Designing a minibinder against a DsrE/DsrF-like protein

The site on this DsrE/DsrF-like family protein from Alkalimonas posed a mixed chemical problem: covering a helical surface rich in alanine and leucine while accommodating charged side chains, which are costly to bury without partners.

Target sequence: MSYSTLIWLQSSPYNSSAAREALDYILALAAVDCPAQLLLSGPAVCLLQPHADVSAALQLKDCSKLLGLFELYDLPVPLVCQDSLNQYQPEPGQLNQAITLLSKQQITERLARFQHVVTL

Starting binder, 67 residues: SKEKEERILRKAKKALRPYAEIYEGDYEALVKAAQTLVEVAKKHGGFPPEFIDRLIRELEKILKEAQ

This is the structural model for those sequences.
Amino acid sequence: MSYSTLIWLQSSPYNSSAAREALDYILALAAVDCPAQLLLSGPAVCLLQPHADVSAALQLKDCSKLLGLFELYDLPVPLVCQDSLNQYQPEPGQLNQAITLLSKQQITERLARFQHVVTL
Amino acid sequence: SKEKEERILRKAKKALRPYAEIYEGDYEALVKAAQTLVEVAKKHGGFPPEFIDRLIRELEKILKEAQ
């Protein structure tokens, strides 16, 4: 495994700047050749499909555009908790972002592969 | 090395330029993104101070264009 760090984002993008800060940090790490992998669980999965609320959608649109830079920088696709996606996106639309879906058990197993897990 | 430094500078500028479009009207967020790049470069890069100064100057140019 070439990645030593996982960034685990669990917070709602509507309630804080934590999602934007995590994305800034991951992109900065990639720029210095220390790429980390992103895991989305809980309400953080809302980054994948912004809802129709105009105010919230504008804020979330910034984060969704930052996720779009992952492919440009050859970053691994985000890991996404399947249970969380089902809970917070009950009517999922078409995803424009490549992701890897993991069950809760698969997340537990994947966490053991990283030397460092940073939870946000 | 100079080759690594040029690659990192190019990647950092490549990262920050789309931010100016994404964060249109939110200059504070753009400044924070640039600060994060500098902080990460200092912490993880092992770069000489001259490179860090150069990185800061290049990012400041982008910030001025966005202001």
């Amino acid at each position: 495994m070439s990645y030593s760090t996982l960034i685990w984002l669990q917070s709602s993008p509507y309630n804080s700047s934590a999602a934007r800060e995590a994305l800034d940090y991951i992109l900065a790490l990639a720029a210095v050749d220390c790429p980390a992998q992103l895991l989305l669980s809980g309400p953080a999965v809302c980054l994948l499909q912004p809802h129709a609320d105009v105010s919230a959608a504008l804020q979330l649109k910034d984060c969704s555009k930052l996720l779009g830079l992952f492919e440009l920088y050859d970053l691994p696709v985000p890991l996404v908790c399947q249970d969380s996606l089902n809970q917070y996106q009950p009517e999922p639309g078409q995803l424009n972002q490549a992701i890897t879906l993991l069950s809760k058990q698969q997340i537990t197993e994947r966490l053991a592969r990283f030397q460092h897990v940073v939870t946000l | 090395s100079k080759e690594k430094e040029e690659r990192i500078l190019r990647k950092a500028k490549k990262a920050l330029r789309p931010y100016a479009e994404i964060y249109e009207g939110d200059y504070e967020a753009l400044v924070k993104a640039a600060q994060t790049l500098v902080e990460v470069a200092k912490k993880h890069g092992g770069f000489p101070p001259e490179f860090i100064d150069r990185l800061i100057r290049e990012l400041e140019k982008i910030l001025k264009e966005a202001q």

The binder met the site with its first and second helices. All structures and outcomes here were computed predictions about the interface, not measurements.

Trial 1. With valine 40 to tyrosine and lysine 43 to valine, binding probably deteriorated sharply. On the second helix, Val40 had rested against target Tyr25, Ala28 and Leu29, while Lys43 had no steady partner. The variant could not be placed confidently, so crowding by the ring was only an inference.

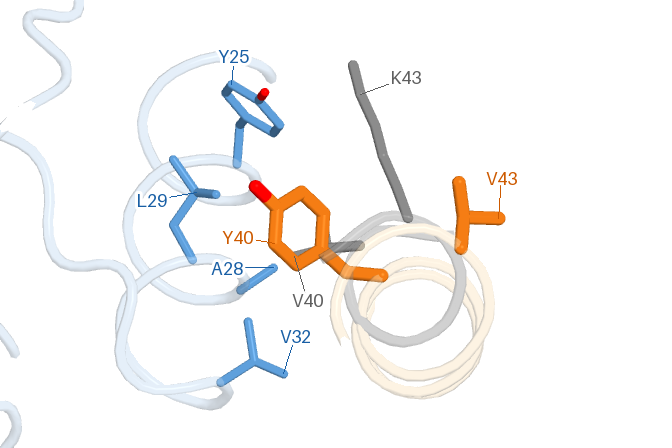
Valine 40 to tyrosine and lysine 43 to valine, old side chains gray and new orange, with target Tyr25, Ala28, Leu29 and Val32 in blue. These views use one predicted model apiece and draw its polar contacts as dashes; some don't hold up in repeat predictions, and the text doesn't count them.

Trial 2. Valine 40 to phenylalanine with alanine 41 to tyrosine gave a large predicted regression from the running best. Binder Ala41 had only grazed target Val32. No reliable complex emerged, perhaps because adjacent aromatic rings needed more room than this surface offered.

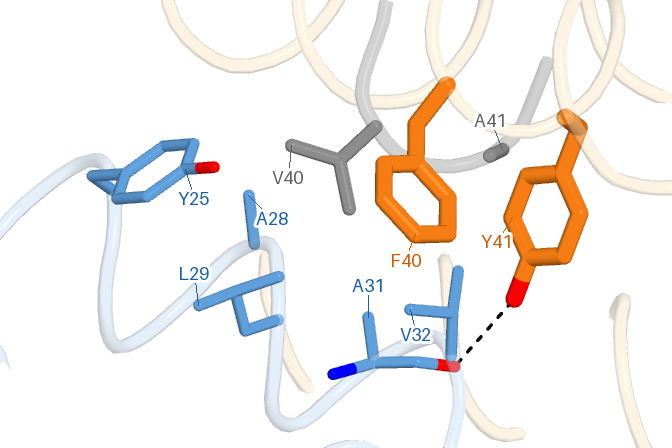
Valine 40 to phenylalanine and alanine 41 to tyrosine, beside target Tyr25, Ala28, Leu29 and Val32.

Trial 3. Predicted affinity following lysine 11 to alanine and alanine 33 to lysine turned out far lower. On the first helix, Lys11 had reached target Asp33 through a salt bridge, touched Ala31 and hydrogen-bonded to the Ala30 backbone. Alanine could supply neither polar interaction, and the new lysine replaced a small residue brushing target Asp24. Either might explain the variant's uncertain placement.

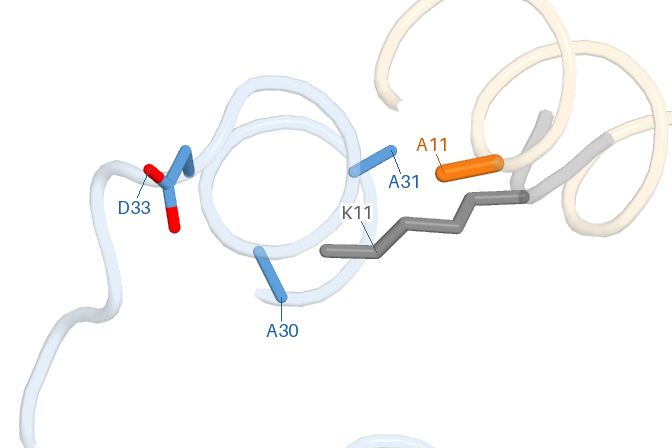
Lysine 11 to alanine, beside target Ala30, Ala31 and Asp33.

Trial 4. For tyrosine 19 to phenylalanine with alanine 33 to leucine, the computed verdict was a roughly equivalent binder. Lacking the hydroxyl, Phe19 lost the hydrogen bond to target Asp24 and lay against Arg20 and Leu66. Binder Tyr23 also lost its bond to that aspartate, which Leu33 now contacted. The starting design remained the running best.

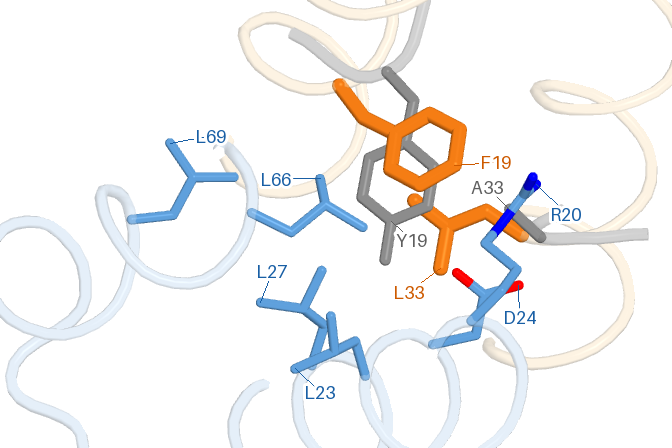
Tyrosine 19 to phenylalanine and alanine 33 to leucine, near target Arg20, Asp24, Leu27 and Leu66.

Trial 5. With lysine 14 to leucine and lysine 43 to arginine, binding probably persisted about unchanged. Leu14 leaned on target Leu72 as lysine had, suggesting that this contact needed only hydrocarbon, and Arg43 merely skimmed target Tyr25. Neither mutation was kept.

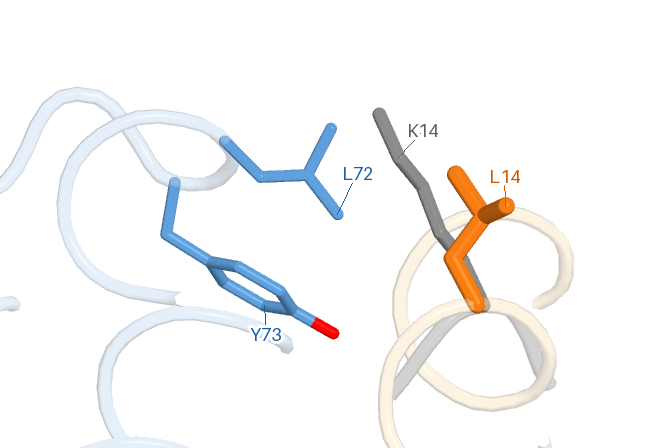
Lysine 14 to leucine, beside target Leu72 and Tyr73.

Trial 6. Isoleucine 8 to methionine with tyrosine 23 to tryptophan produced a severe modelled regression. Toward opposite ends of the first helix, Ile8 had covered target Val32, while Tyr23 had contacted target Arg20 and Asp62 and hydrogen-bonded to Asp24. Without a trustworthy arrangement for the variant, the cause stayed unresolved.

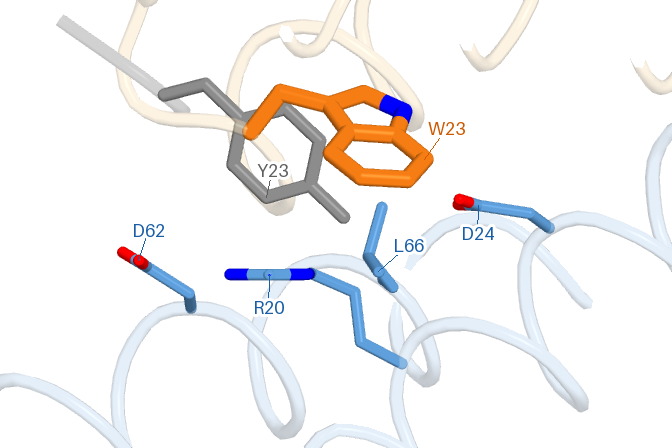
Tyrosine 23 to tryptophan, overlaid on the earlier design's pose, with target Arg20, Asp24, Asp62 and Leu66.

Trial 7. Expected affinity after tyrosine 23 to histidine and leucine 37 to serine was much lower. The binder found no dependable position. Histidine may have filled the tyrosine's space poorly, while small, polar serine probably gave up the hydrophobic contact between Leu37 and target Ala28.

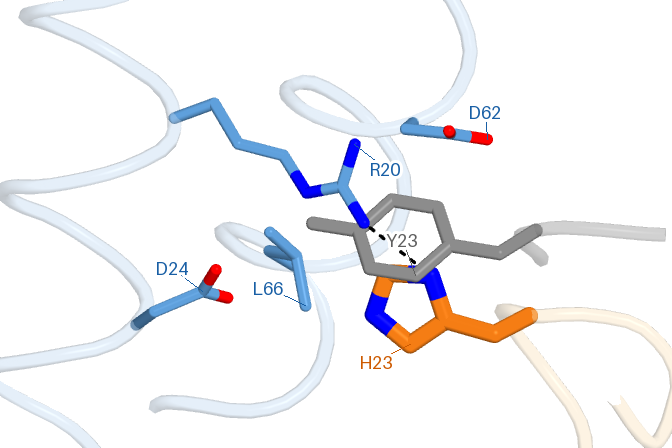
Tyrosine 23 to histidine, among target Arg20, Asp24, Asp62 and Leu66.

Trial 8. For threonine 36 to arginine with valine 40 to isoleucine, the prediction was a greatly impaired binder. Thr36 had sat against target Asp24 and Tyr25, a helical turn from binder Val40. Both mutations added bulk, possibly holding the helices apart, but the resulting geometry was uncertain.

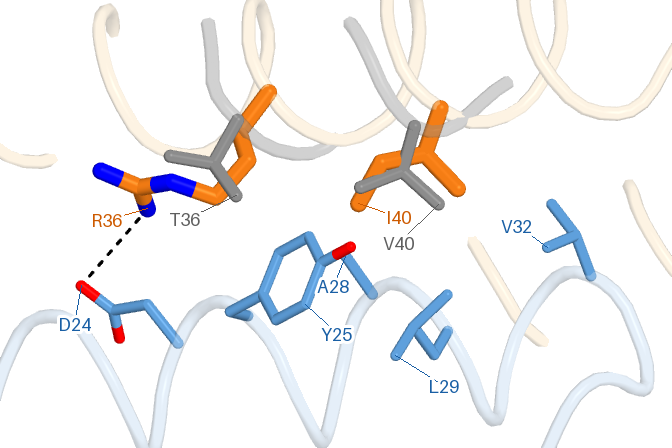
Threonine 36 to arginine and valine 40 to isoleucine, facing target Asp24, Tyr25, Ala28 and Leu29.

Trial 9. With lysine 4 to tyrosine and proline 18 to glutamine, binding probably improved. Gln18 kept proline's contact with target Leu69 and hydrogen-bonded to target Tyr73, which lost its bond to the backbone of binder Ala15. Tyr4 lightly touched target Val32 and Asp33, where lysine had held nothing steadily. Removing proline may also have steadied the first helix. Both mutations were carried forward.

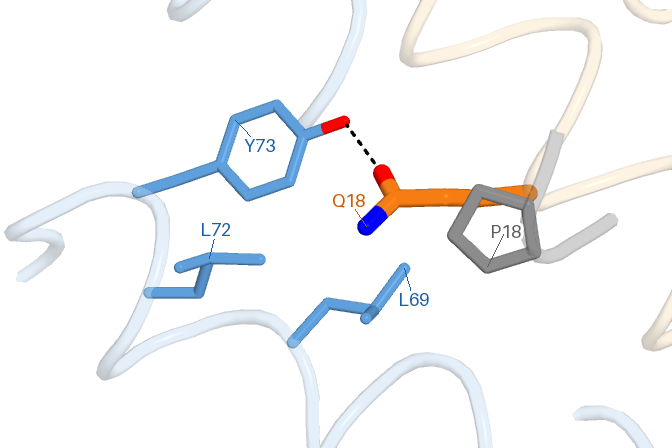
Proline 18 to glutamine, beside target Leu69, Leu72 and Tyr73.

Trial 10. Histidine 44 to proline with leucine 59 to phenylalanine gave essentially no predicted change from the running best. Pro44 abandoned target Leu29, while binder Lys43 gained a possibly compensating hydrogen bond to target Tyr25. Position 59, on the third helix, stayed outside the interface. Neither mutation was retained.

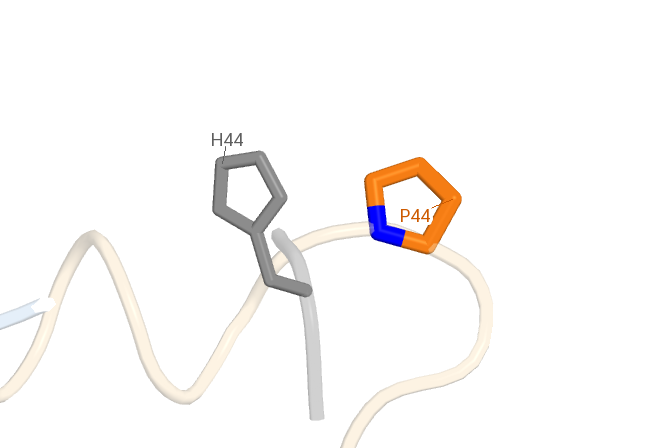
Histidine 44 to proline, with the old binder overlaid on the new pose.

Trial 11. Computed affinity following tyrosine 19 to leucine and histidine 44 to isoleucine came out higher. Ile44 kept target Leu29 and added Cys34, plausibly suiting these nonpolar neighbours better than histidine. Leu19 only brushed target Leu27 and Leu66, where tyrosine had packed. Elsewhere, binder Tyr4 hydrogen-bonded to target Asp33 and binder Phe47 reached target Val32. This became the running best.

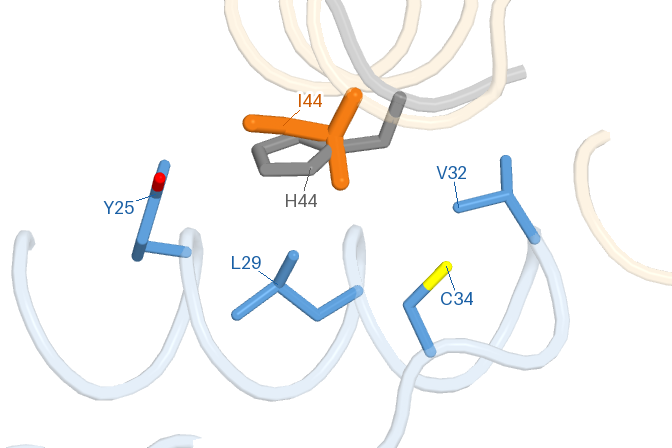
Histidine 44 to isoleucine, near target Tyr25, Leu29, Val32 and Cys34.

Trial 12. For isoleucine 8 to histidine with threonine 36 to methionine, the modelled verdict was an impaired binder. His8 left target Val32 for Ala31, bonding to its backbone, while Met36 preserved the contact with target Tyr25. Binder Tyr4 and Lys11 lost hydrogen bonds and Phe47 disengaged, which apparently outweighed the gain.

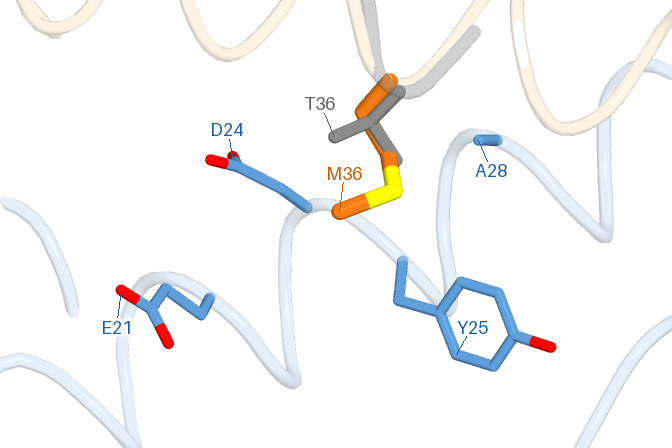
Threonine 36 to methionine, beside target Glu21, Asp24, Tyr25 and Ala28.

Trial 13. With arginine 7 to lysine and valine 40 to alanine, binding probably weakened. Lys7 maintained the salt bridge to target Asp33, but Ala40 reached only target Ala28, losing Tyr25 and Leu29. Lost packing seemed the likelier cause, although the mutations were not separated.

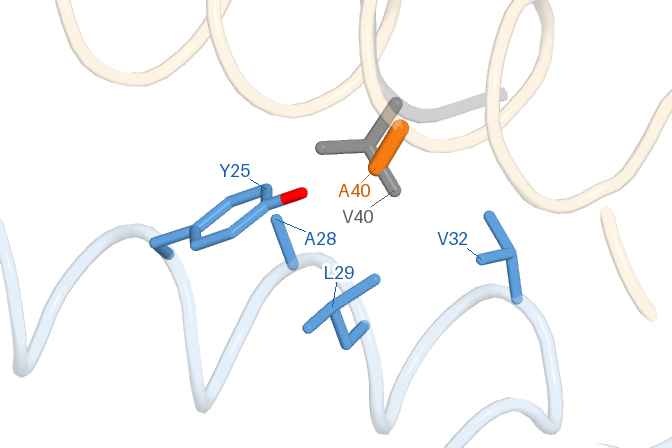
Valine 40 to alanine, facing target Tyr25, Ala28, Leu29 and Val32.

Trial 14. Alanine 15 to leucine gave a predicted improvement on the running best. Alanine had touched only target Tyr73; leucine also reached target Leu27, and the hydrogen bond from its backbone to Tyr73 returned. This lone mutation earned the credit, probably by filling spare hydrophobic space, and was kept.

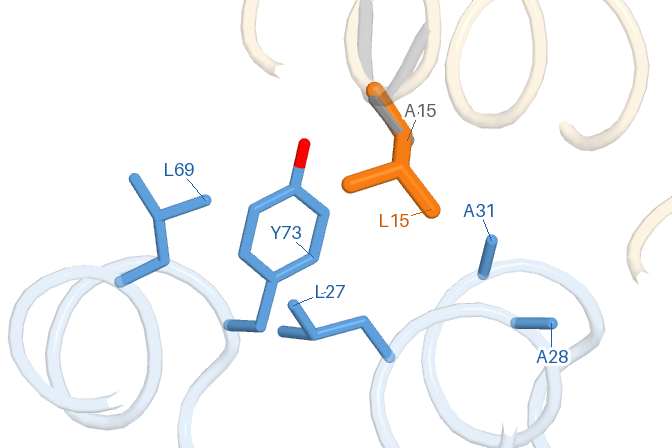
Alanine 15 to leucine, among target Leu27, Ala28, Ala31 and Tyr73.

Trial 15. Predicted affinity after leucine 15 to proline and phenylalanine 47 to leucine fell. Pro15 still touched target Tyr73 but lost the backbone hydrogen bond and target Leu27; proline may also have strained the helix. In the binder's loop, Leu47 let go of target Val32.

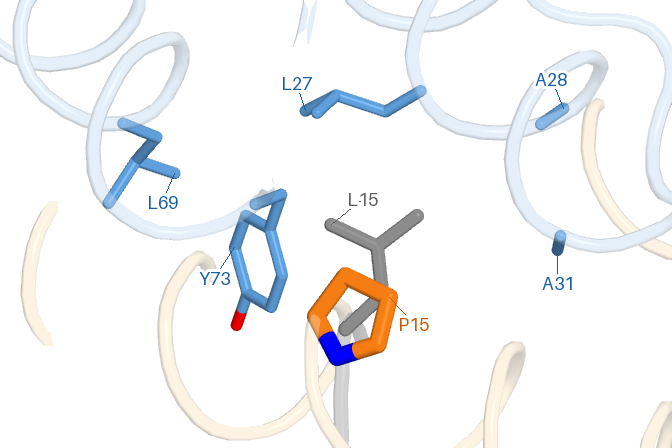
Leucine 15 to proline, near target Leu27, Ala31, Leu69 and Tyr73.

Trial 16. For lysine 11 to arginine with glutamine 18 to aspartate, the computed verdict was a comparable binder. Arg11 retained the links to target Asp33 and the Ala30 backbone, while Asp18 still touched target Leu69 and hydrogen-bonded to Tyr73. Preserved polar partnerships probably explained the tolerance. The running best stood.

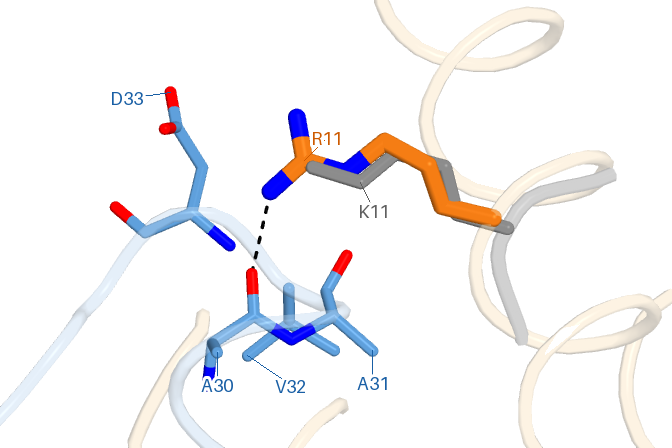
Lysine 11 to arginine, beside target Ala30, Ala31, Val32 and Asp33.

Trial 17. With leucine 15 to tryptophan and tyrosine 23 to histidine, binding probably deteriorated greatly. Trp15 added target Ala28 and Ala31 but lost the backbone bond to Tyr73. His23 hydrogen-bonded to target Asp24 and Asp62, yet surrendered tyrosine's packing against them and Leu66. The contacts alone did not explain so large a decline.

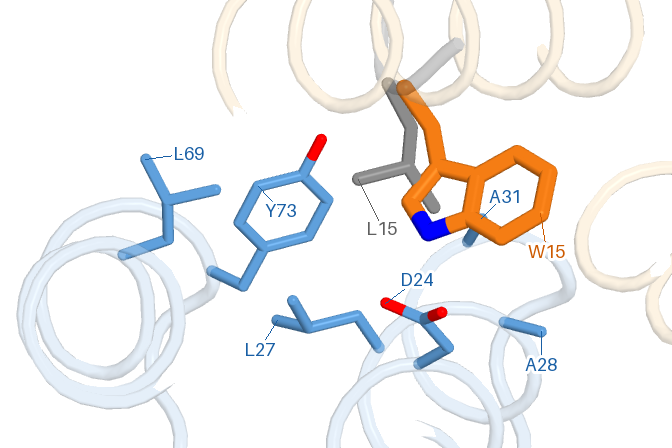
Leucine 15 to tryptophan, among target Leu27, Ala28, Ala31 and Tyr73.

The overall best design came from trial 14 and was predicted to bind far better than the start. Its new residues were Tyr4, Leu15, Gln18, Leu19 and Ile44.

Final sequence: SKEYEERILRKAKKLLRQLAEIYEGDYEALVKAAQTLVEVAKKIGGFPPEFIDRLIRELEKILKEAQ

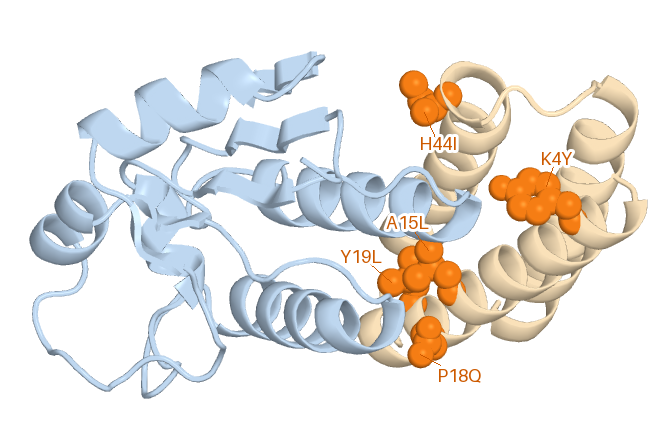
The final complex, target pale blue and binder pale orange, with side chains that differ from the start as orange spheres.

The predictions favored hydrophobic side chains sized to their sites: binder Leu15 against target Leu27 and Tyr73, Ile8 and Phe47 against target Val32, and Leu37, Val40 and Ile44 along target Tyr25, Ala28, Leu29 and Cys34. Around these, they favored lysine or arginine at binder position 11 for target Asp33, a hydrogen-bonding side chain at 18 for target Tyr73, and tyrosine at 23 for packing around target Asp24. Binder Tyr4 also bonded to target Asp33, and the untested Lys32 paired with target Glu21. Binder positions 14, 19 and 43 tolerated some change.

The predictions disfavored enlarging or shrinking binder Val40, proline or tryptophan at 15, histidine or tryptophan at 23, longer side chains at 36, replacing Ile8, and shortening Lys11 or Leu37. Each of these warnings came from paired mutations, so individual blame remained an inference.